# Supplementary Note: Sequential Substitutions in a Minibinder Against a THEM4 Thioesterase

The surface covered by the binder is a mixed one. At its edge runs the target's N-terminal segment, Met1 to Leu6, whose backbone is open to pairing with another strand. Beside it lie Ile29 and Glu32, then the end of a helix and the loop after it (Tyr67 to Ile73), and finally strand residues around Leu100, Glu103, Leu108 and Val131. The target is the acyl-coenzyme A thioesterase THEM4 from a Chloroflexota bacterium, an enzyme of a family that cleaves the thioester bond of acyl-CoA; the sequence shown may be one domain of it. All structures and binding outcomes in this note are computed predictions, not measurements.

Target sequence: MAGVALKSYPNCFGCGSDNPIGLKLSYRIEGENVVTDFVPQEEHQGWPGITHGGIITSLLYEVMENYPYQNGIVAMMRGMETRFRRPINTGQKITAKSWLVKESGRILKIGGSLTDDDDVLLAQGEADLLVLREDQIERLGIS

The binder is an 81-residue minibinder that meets this surface with two elements. Helix 1 contributes Pro28, Thr29, Ile32, Met35, Trp36 and Arg39, which lie over the helical and strand residues. Strand 3 contributes Gln55 to Gln58 and Glu60, which run along the target's N-terminal segment.

Starting binder sequence: GEVEDLGGGRARVTVVIEVDVEDGEITPTQLILVMWEARKRAAEEVRSEIQVLEQLIQKEKLSDTRVRVRVTLLVRKLRER

Predicted starting complex, target first:
């Protein structure tokens, strides 16, 4: 009987504790959402005092990719869209959330958002993730 | 389910859920729903809101139409009653 365990990857760019350039995200479940918080620092800026769009995209990527994983499903990103709604200042706490939009065959469509403490939408995304077969998971060493 | 109190606000909770399936296979959406139910039952059993620290999901085909899912959650209690 095969099991799927939640596993830590210490050099992961998103959640790795040992990655000196990583975002060091930690995820939680709130209702039907996978959620994480982030406070951009000066080294994450693009224009002075403003968070780089690549960091924003990475946060959306991470929270959407983690949605199936937090529910015991290993899936790999096939594509994503990012829409930037408002500038995000460095030092501003933001909350990233993801949710299931729909399942179509082996594709999970996952939505994501970044909001501030007042639930104002700062950025949003949508992604297609391909659910991996057990033999693919075993060959990749992913659990 | 089974609850093992680990002290320090931590517990290990095992929840077993059986699901009707086709061809002995649980779908991704079904598994997502199982996990929501498992976390709900775990919170009810420890009588607290929980943070899931670790999880183990074990699937067993019982027949072509039924799968058993055993979910073991290591949780931290966030607010006890």
């Amino acid at each position: 009987m095969a099991g799927v365990a939640l596993k830590s990857y210490p050099n992961c760019f998103g959640c790795g504790s040992d990655n000196p350039i990583g975002l060091k995200l930690s995820y939680r479940i709130e209702g039907e959402n996978v959620v994480t918080d982030f406070v951009p620092q000066e080294e994450h800026q693009g224009w002075p005092g403003i968070t780089h769009g690549g960091i924003i995209t990475s946060l959306l990527y991470e929270v959407m990719e983690n949605y199936p994983y937090q529910n015991g499903i290993v899936a790999m990103m096939r594509g994503m869209e990012t829409r930037f709604r408002r500038p995000i200042n460095t030092g501003q706490k933001i909350t990233a959330k993801s949710w299931l939009v729909k399942e179509s065959g082996r594709i999970l469509k996952i939505g994501g958002s970044l909001t501030d403490d007042d639930d104002v939408l700062l950025a949003q995304g949508e992604a297609d993730l391909l659910v991996l077969r057990e033999d693919q998971i075993e060959r990749l060493g992913i659990s | 389910g089974e609850v093992e109190d680990l002290g320090g606000g931590r517990a290990r909770v095992t929840v077993v859920i059986e699901v009707d399936v086709e061809d002995g296979e649980i779908t991704p959406t079904q598994l997502i729903l199982v996990m929501w139910e498992a976390r709900k039952r775990a919170a009810e059993e420890v009588r607290s809101e929980i943070q899931v620290l670790e999880q183990l999901i074990q699937k067993e085909k019982l027949s072509d139409t039924r799968v058993r899912v055993r979910v073991t959650l290591l949780v931290r209690k966030l607010r006890e009653r």

Each candidate below is built from the best design so far and compared with it.

## 1. Glu60Thr

Glu60 sits near the end of the binder's strand 3, where its side chain lies against target Met1. Threonine is shorter and uncharged.

When Glu60Thr is introduced into the best design so far, predicted binding to the target is left essentially unchanged, and the starting design is kept. Thr60 retains only a marginal contact with Met1. The likely inference is that this contact, at the rim of the interface, contributes little.

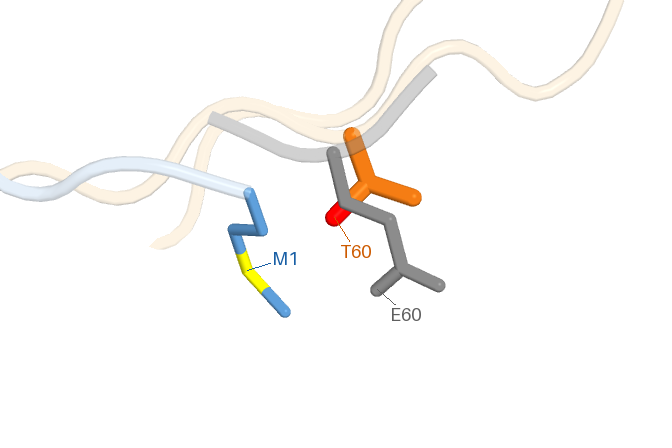
Close-up of Glu60Thr, with the old side chain in gray, the new one in orange and target Met1 in blue. Only one of the repeated predictions is pictured each time, with dashes for its possible hydrogen bonds; the discussion ignores those that don't recur across predictions.

## 2. Arg39Ser + Leu56Lys + Ile57Met + Glu60Pro

Arg39, on helix 1, lies against target Ile29 and hydrogen-bonds to Asn71. On strand 3, Leu56 covers Gly3 and Ala5, Ile57 pairs backbone to backbone with Val4, and Glu60 contacts Met1.

With Arg39Ser + Leu56Lys + Ile57Met + Glu60Pro, the binder is predicted to rank far below the best design so far, which stands. The model gives no dependable placement for the new side chains. Charge at position 56, where a nonpolar residue had covered nonpolar neighbors, is one plausible problem, but the four substitutions cannot be separated.

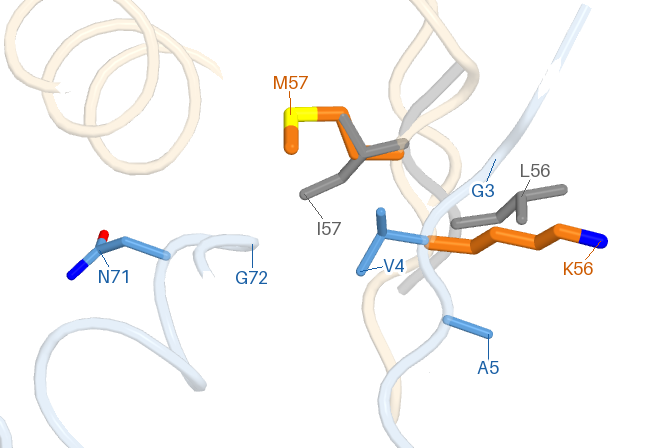
Close-up of Ile57Met and Leu56Lys, laid onto the earlier design's pose, near target Gly3, Val4, Ala5, Asn71 and Gly72.

## 3. Thr29Asn

Thr29 opens the contact face of helix 1. It hydrogen-bonds to target Glu103 twice over, through its backbone and through its side chain.

Predicted engagement of the target by the Thr29Asn variant wanes, so the substitution is not carried forward. Asn29 keeps the backbone hydrogen bond to Glu103 but not the side-chain one. Loss of that second bond probably accounts for the decline, even though asparagine is itself polar.

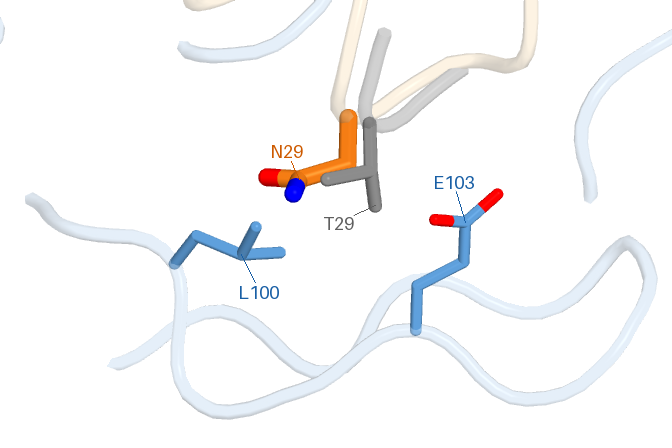
Close-up of Thr29Asn beside target Leu100 and Glu103.

## 4. Val52Gln

Val52 lies on strand 3, ahead of the residues that pair with the target, and makes no steady contact with it. Glutamine is longer and polar.

Per the model, Val52Gln appears to boost binding, and this candidate becomes the best design so far. Gln52 itself only grazes target Leu6 and Ile29, while Ile32 on helix 1 gains a contact with Leu100. A longer side chain may simply reach the target where valine could not, though such light contacts explain the gain only in part.

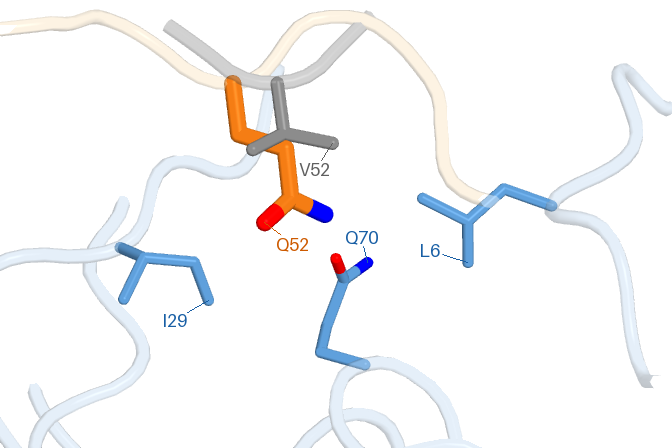
Close-up of Val52Gln near target Leu6, Ile29 and Gln70.

## 5. Arg39Asp

In the current best, Arg39 lies against target Ile29, and its side chain hydrogen-bonds to Asn71 and to the backbone of Gln70. Aspartate is shorter and carries the opposite charge.

When Arg39Asp is introduced into the best design so far, predicted binding to the target is greatly weakened, and arginine stays. The predicted complex is too uncertain for new contacts to be read. As this is a single substitution, the loss belongs to position 39; the short, negatively charged side chain probably cannot replace the set of contacts made by arginine.

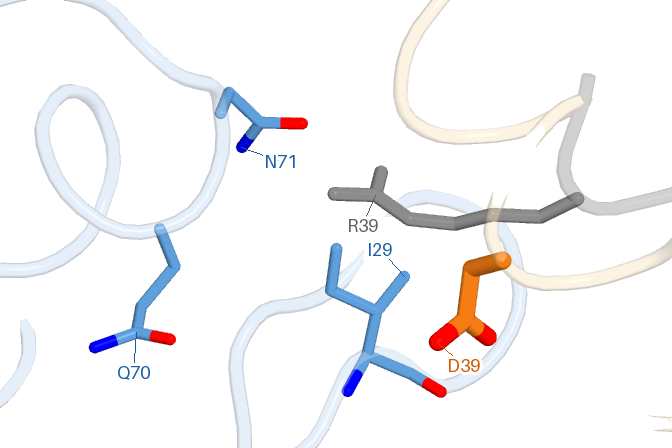
Close-up of Arg39Asp near target Ile29, Gln70 and Asn71.

## 6. Arg39Gln + Leu56Ile + Gln58Glu + Lys59His

Arg39 has the same contacts as before. On strand 3, Leu56 lightly touches target Val4 and Ala5, Gln58 touches Gly3, and Lys59 touches Met1 and Ala2.

With Arg39Gln + Leu56Ile + Gln58Glu + Lys59His, the binder is expected to rank far below the best design so far, which is retained. Again the interface cannot be placed reliably. Glutamine is polar but lacks arginine's positive charge and length, which may matter here; the three strand substitutions could equally share the blame.

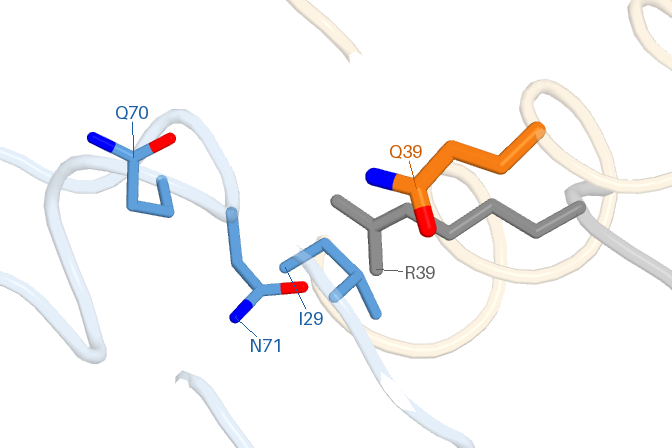
Close-up of Arg39Gln near target Ile29, Gln70 and Asn71.

## 7. Pro28Ser

Pro28 stands at the start of helix 1, its ring against target Glu103 and Val131. Serine is smaller and polar.

Predicted engagement of the target by the Pro28Ser variant persists essentially unchanged, and proline remains in the best design so far. Ser28 gives up the contact with Val131, forms a backbone hydrogen bond to Glu103 and rests against Leu108. The new contacts seem to offset the lost one.

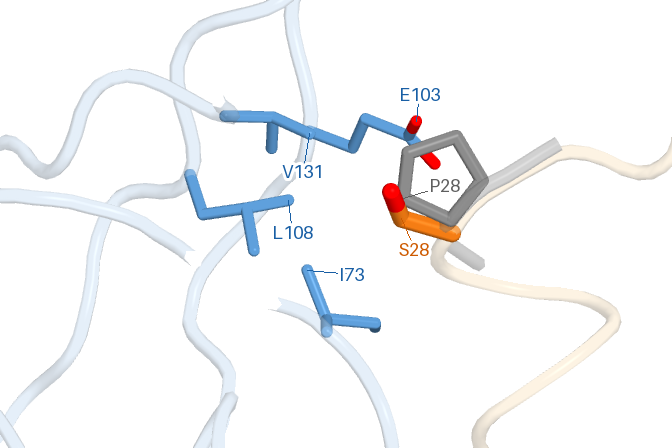
Close-up of Pro28Ser near target Ile73, Glu103, Leu108 and Val131.

## 8. Ile57Tyr

Ile57 is a central residue of strand 3, paired through its backbone with target Val4. Tyrosine adds a large aromatic ring and a hydroxyl group.

Per the model, Ile57Tyr appears to compromise binding, so isoleucine stays. Tyr57 covers Val4 and Gly72 and hydrogen-bonds to the backbone of Gly72, but the strand pairing moves to Gly3 and Ile32 loses Leu100. Leu31 and Trp36 gain contacts as well. The likely reading is that the bulky ring disturbs the fit by more than its own contacts repay.

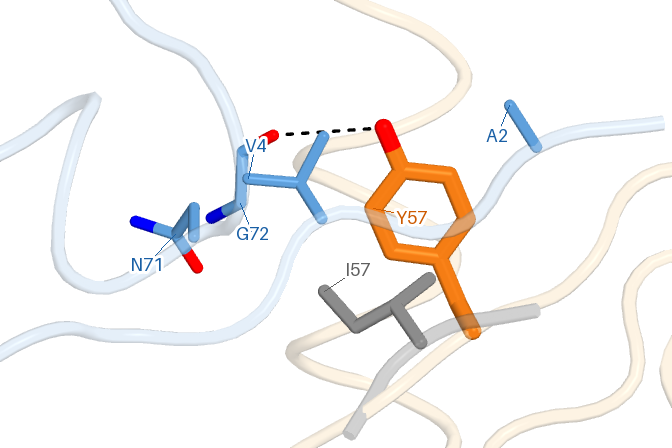
Close-up of Ile57Tyr near target Ala2, Val4, Asn71 and Gly72.

## 9. Pro28Tyr

Position 28 is tested again, with proline still against target Glu103 and Val131. Tyrosine is much larger.

When Pro28Tyr is introduced into the best design so far, predicted binding to the target is greatly weakened, and proline is kept. No trustworthy arrangement emerges for Tyr28. Since small serine was tolerated here, size is a reasonable suspect.

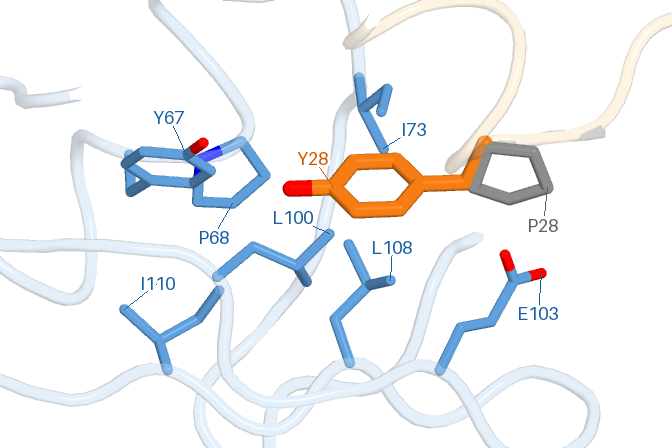
Close-up of Pro28Tyr, laid onto the earlier design's pose, near target Tyr67, Pro68, Ile73, Leu100, Glu103, Leu108 and Ile110.

## 10. Val16Thr + Leu31Phe + Trp36Arg + Ile57Val

Val16, on strand 2, has no steady target contact. On helix 1, Leu31 brushes target Asn71, Gly72 and Ile73, and Trp36 covers Glu32. Ile57 pairs with Val4.

With Val16Thr + Leu31Phe + Trp36Arg + Ile57Val, the binder is predicted to rank far below the best design so far, which does not change. Yet Arg36 forms a salt bridge with Glu32 and a hydrogen bond to Tyr67, and Phe31 settles on Gly72 and Ile73. Against this, Val57 pairs with Gly3 instead of Val4, Ile32 loses Leu100, Met35 loses Asn71, and Arg39 loses the Gln70 backbone. These losses probably outweigh the new charge pair; which substitution causes them is unresolved.

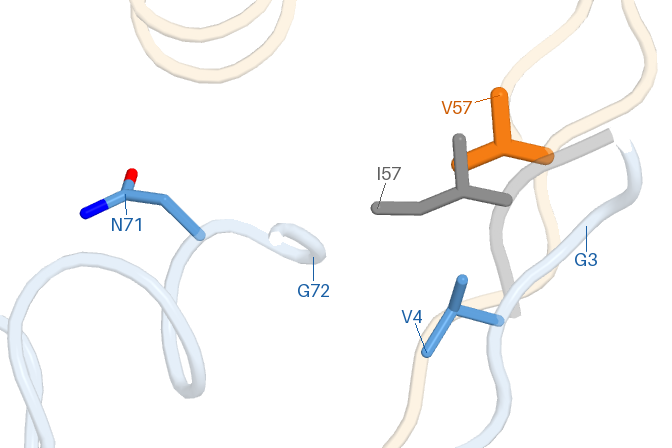
Close-up of Ile57Val near target Gly3, Val4, Asn71 and Gly72.

## 11. Thr29Leu + Leu31Arg + Gln55Leu

Thr29 hydrogen-bonds to target Glu103 through backbone and side chain, and Leu31 only brushes Asn71, Gly72 and Ile73. Gln55, on strand 3, lies on Leu6 and hydrogen-bonds to the backbone of Gln70.

Predicted engagement of the target by the Thr29Leu + Leu31Arg + Gln55Leu variant intensifies, and all three substitutions are carried forward. Leu29 keeps the backbone bond to Glu103, Arg31 hydrogen-bonds to the backbone of Gly72, and Leu55 covers Leu6 and Asn71. Gln52 now hydrogen-bonds to the Gln70 backbone, the role Gln55 held. Nonpolar contact at 55 and a polar reach at 31 both look favorable, but their shares are unknown.

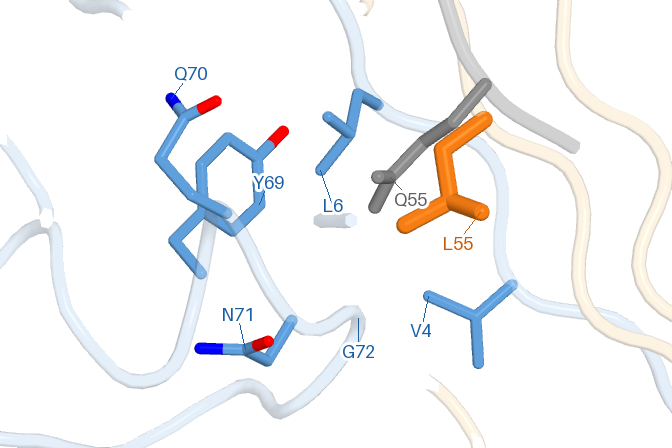
Close-up of Gln55Leu near target Val4, Leu6, Tyr69, Gln70, Asn71 and Gly72.

## 12. Leu29Val + Arg39Phe + Leu55Met

Leu29 lies on target Glu103, with its backbone bonded there too. Arg39 holds Ile29, Gln70 and Asn71, and Leu55 covers Leu6 and Asn71.

Per the model, Leu29Val + Arg39Phe + Leu55Met appears to compromise binding severely, and none of it is retained. The new side chains have no reliable predicted position. Phenylalanine cannot form arginine's side-chain hydrogen bonds, a likely contributor, although the other two substitutions are not excluded.

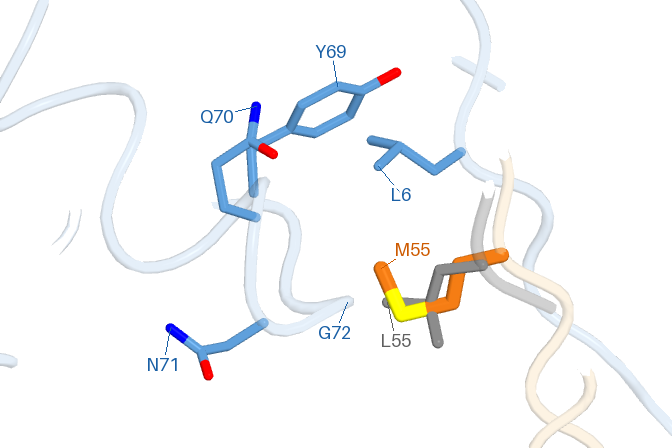
Close-up of Leu55Met near target Leu6, Tyr69, Gln70, Asn71 and Gly72.

## 13. Gln52Val

This substitution restores the starting residue at position 52, where glutamine now hydrogen-bonds to the backbone of target Gln70.

When Gln52Val is introduced into the best design so far, predicted binding to the target is greatly weakened, so glutamine stays. The modelled interface is no longer dependable. Valine has no polar group with which to keep the bond to Gln70, and that bond appears to matter more now that position 55 is leucine.

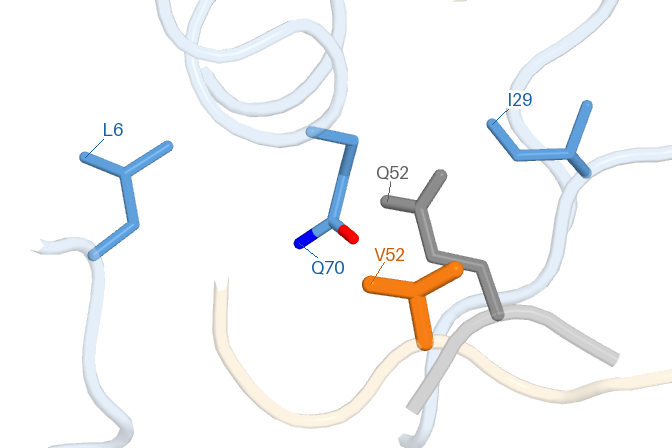
Close-up of Gln52Val near target Leu6, Ile29 and Gln70.

## 14. Ile57Val

Ile57 pairs through its backbone with target Val4 and now also rests on Gly72. Valine is the same kind of side chain, one carbon smaller.

With Ile57Val alone, the binder likely ranks above the best design so far and replaces it. Val57 keeps the pairing with Val4 and gives up Gly72, while Gln52 gains a contact with Ile29. The smaller side chain may ease the fit, but the contacts do not fully explain the gain.

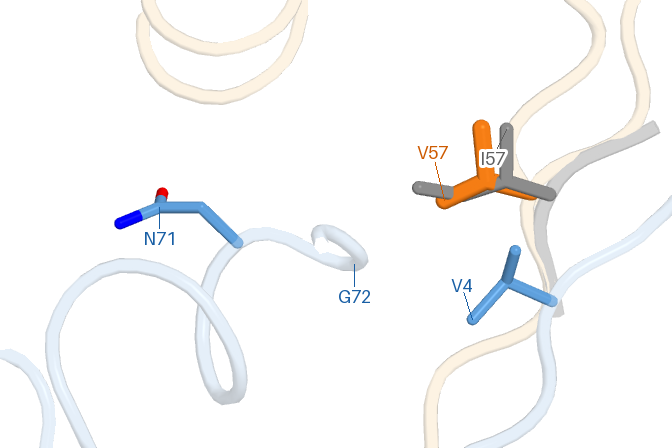
Close-up of Ile57Val near target Val4, Asn71 and Gly72.

## 15. Glu25Lys + Pro28Arg + Gln58Met

Glu25, in the loop before helix 1, has no steady target contact. Pro28 lies on target Glu103, Leu108 and Val131, and Gln58 lies on Gly3.

Predicted engagement of the target by the Glu25Lys + Pro28Arg + Gln58Met variant wanes sharply, and the best design so far is unchanged. No new contacts can be read with confidence. Arg28 might have been expected to pair with Glu103, but its long, charged side chain would also have to sit beside nonpolar Leu108 and Val131, a possible cost.

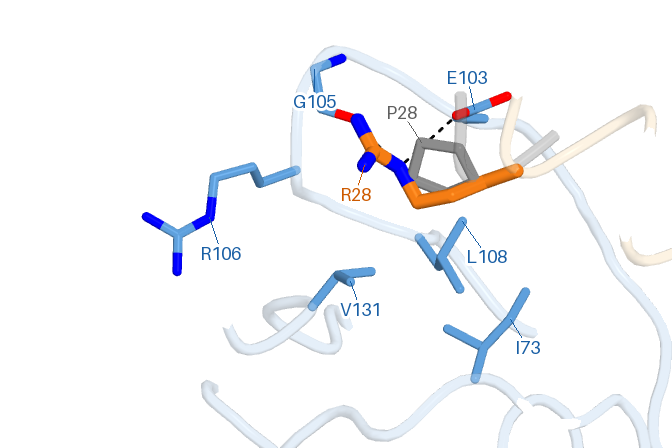
Close-up of Pro28Arg near target Ile73, Glu103, Gly105, Arg106, Leu108 and Val131.

## 16. Leu29Arg + Ile32Val + Gln52Arg + Glu60Ser

Leu29 lies on target Glu103, Ile32 on Ile73, Leu100 and Leu108, and Glu60 on Met1. Gln52 touches Ile29 and hydrogen-bonds to the Gln70 backbone.

Per the model, Leu29Arg + Ile32Val + Gln52Arg + Glu60Ser appears to compromise binding severely, and the set is dropped. The predicted pose is unreliable throughout. Valine at 32 offers less nonpolar surface to its three neighbors, which may contribute, but no single cause can be isolated.

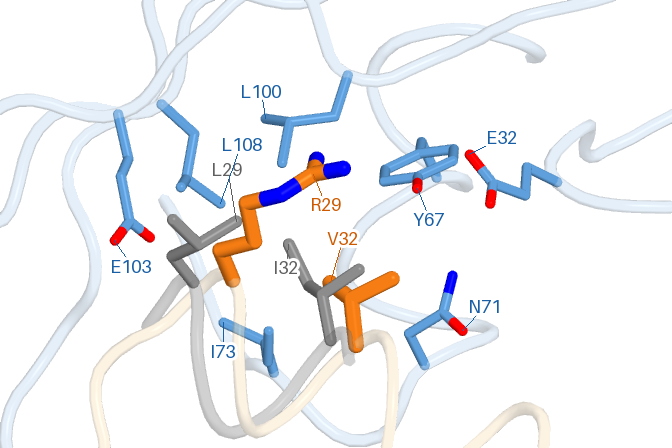
Close-up of Ile32Val and Leu29Arg near target Glu32, Tyr67, Asn71, Ile73, Leu100, Glu103 and Leu108.

## 17. Gly1Ser + Trp36His + Glu44Asp + Lys59Arg

Gly1 and Glu44 have no steady target contact. Trp36 covers target Glu32, and Lys59, on strand 3, pairs through its backbone with Ala2.

When Gly1Ser + Trp36His + Glu44Asp + Lys59Arg is introduced into the best design so far, predicted binding to the target is improved, and all four substitutions are kept. His36 still covers Glu32. Arg59 retains the backbone pairing and adds a salt bridge with Glu134, while Gln52 loses Ile29. The new pairing of opposite charges is the clearest candidate reason, though the substitutions were not tested apart.

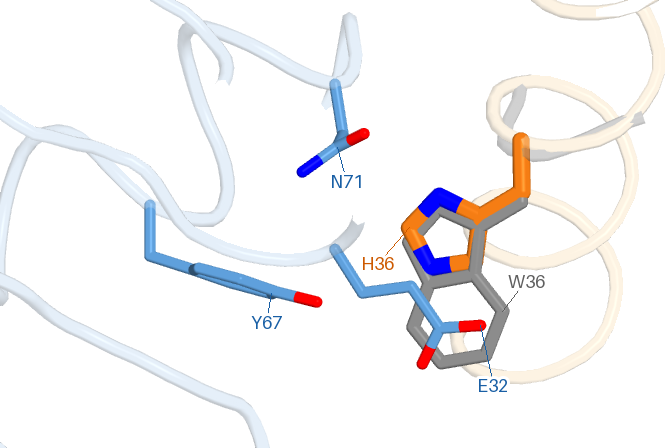
Close-up of Trp36His near target Glu32, Tyr67 and Asn71.

## 18. Ile32Ala + Arg39Lys + Leu55Phe + Leu56Val

Ile32 lies among target Tyr67, Ile73, Leu100 and Leu108. Arg39 holds Ile29, Gln70 and Asn71, Leu55 covers Leu6 and Asn71, and Leu56 covers Ala5.

With Ile32Ala + Arg39Lys + Leu55Phe + Leu56Val, the binder is predicted to rank far below the best design so far, and nothing is carried forward. The model does not settle on a pose. Alanine removes much of the nonpolar side chain at 32, a likely weakness, but all four positions touch the target and any could contribute.

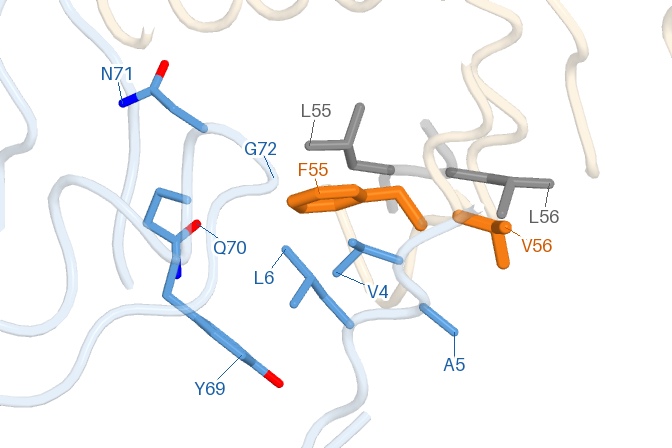
Close-up of Leu55Phe and Leu56Val near target Val4, Ala5, Leu6, Tyr69, Gln70, Asn71 and Gly72.

## The final design

The overall best is the candidate from section 17, which is predicted to bind far better than the starting design.

Final binder sequence: SEVEDLGGGRARVTVVIEVDVEDGEITPLQRILVMHEARKRAADEVRSEIQQLELLVQREKLSDTRVRVRVTLLVRKLRER

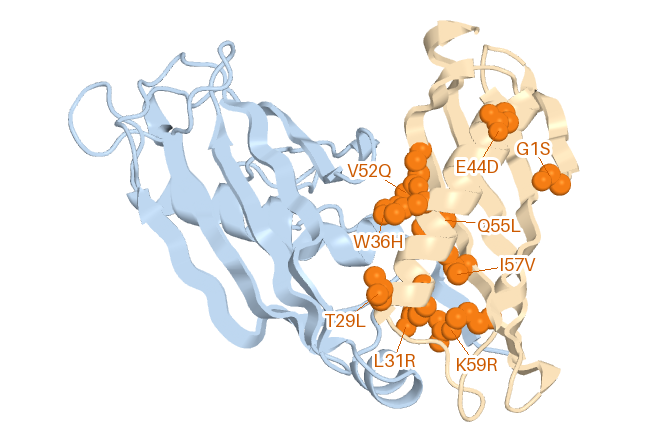
The whole final complex, with the target in pale blue, the binder in pale orange and the side chains that differ from the start as orange spheres.

## What this target wants from a binder

The predictions favor a helix and a strand working together. On the helix, Arg39 is the firmest requirement: aspartate alone is heavily penalized, and every set that replaces arginine, even with lysine, fares badly. Position 32 favors isoleucine among target Tyr67, Ile73, Leu100 and Leu108, although smaller residues were tried only in sets. Position 28 accepts proline or serine but not tyrosine. Position 29 favors threonine over asparagine, and leucine does well within a set. Arginine at 31 also arrives in a favorable set, bonded to the backbone of Gly72.

On the strand, the predictions favor backbone pairing with the target's N-terminal segment, with a compact nonpolar residue at 57: valine, in the later background, rather than tyrosine. Glutamine suits 52, where it can bond to the Gln70 backbone. Leucine at 55 and 56 and arginine at 59, near Glu134, look suitable, but with less certainty, because they were never tested alone.

What to avoid is bulk at 28 or 57 and the loss of arginine at 39. Nor does a new salt bridge guarantee a gain: the set with Arg36 acquires one with Glu32 and is still predicted to bind far worse, as contacts elsewhere are lost.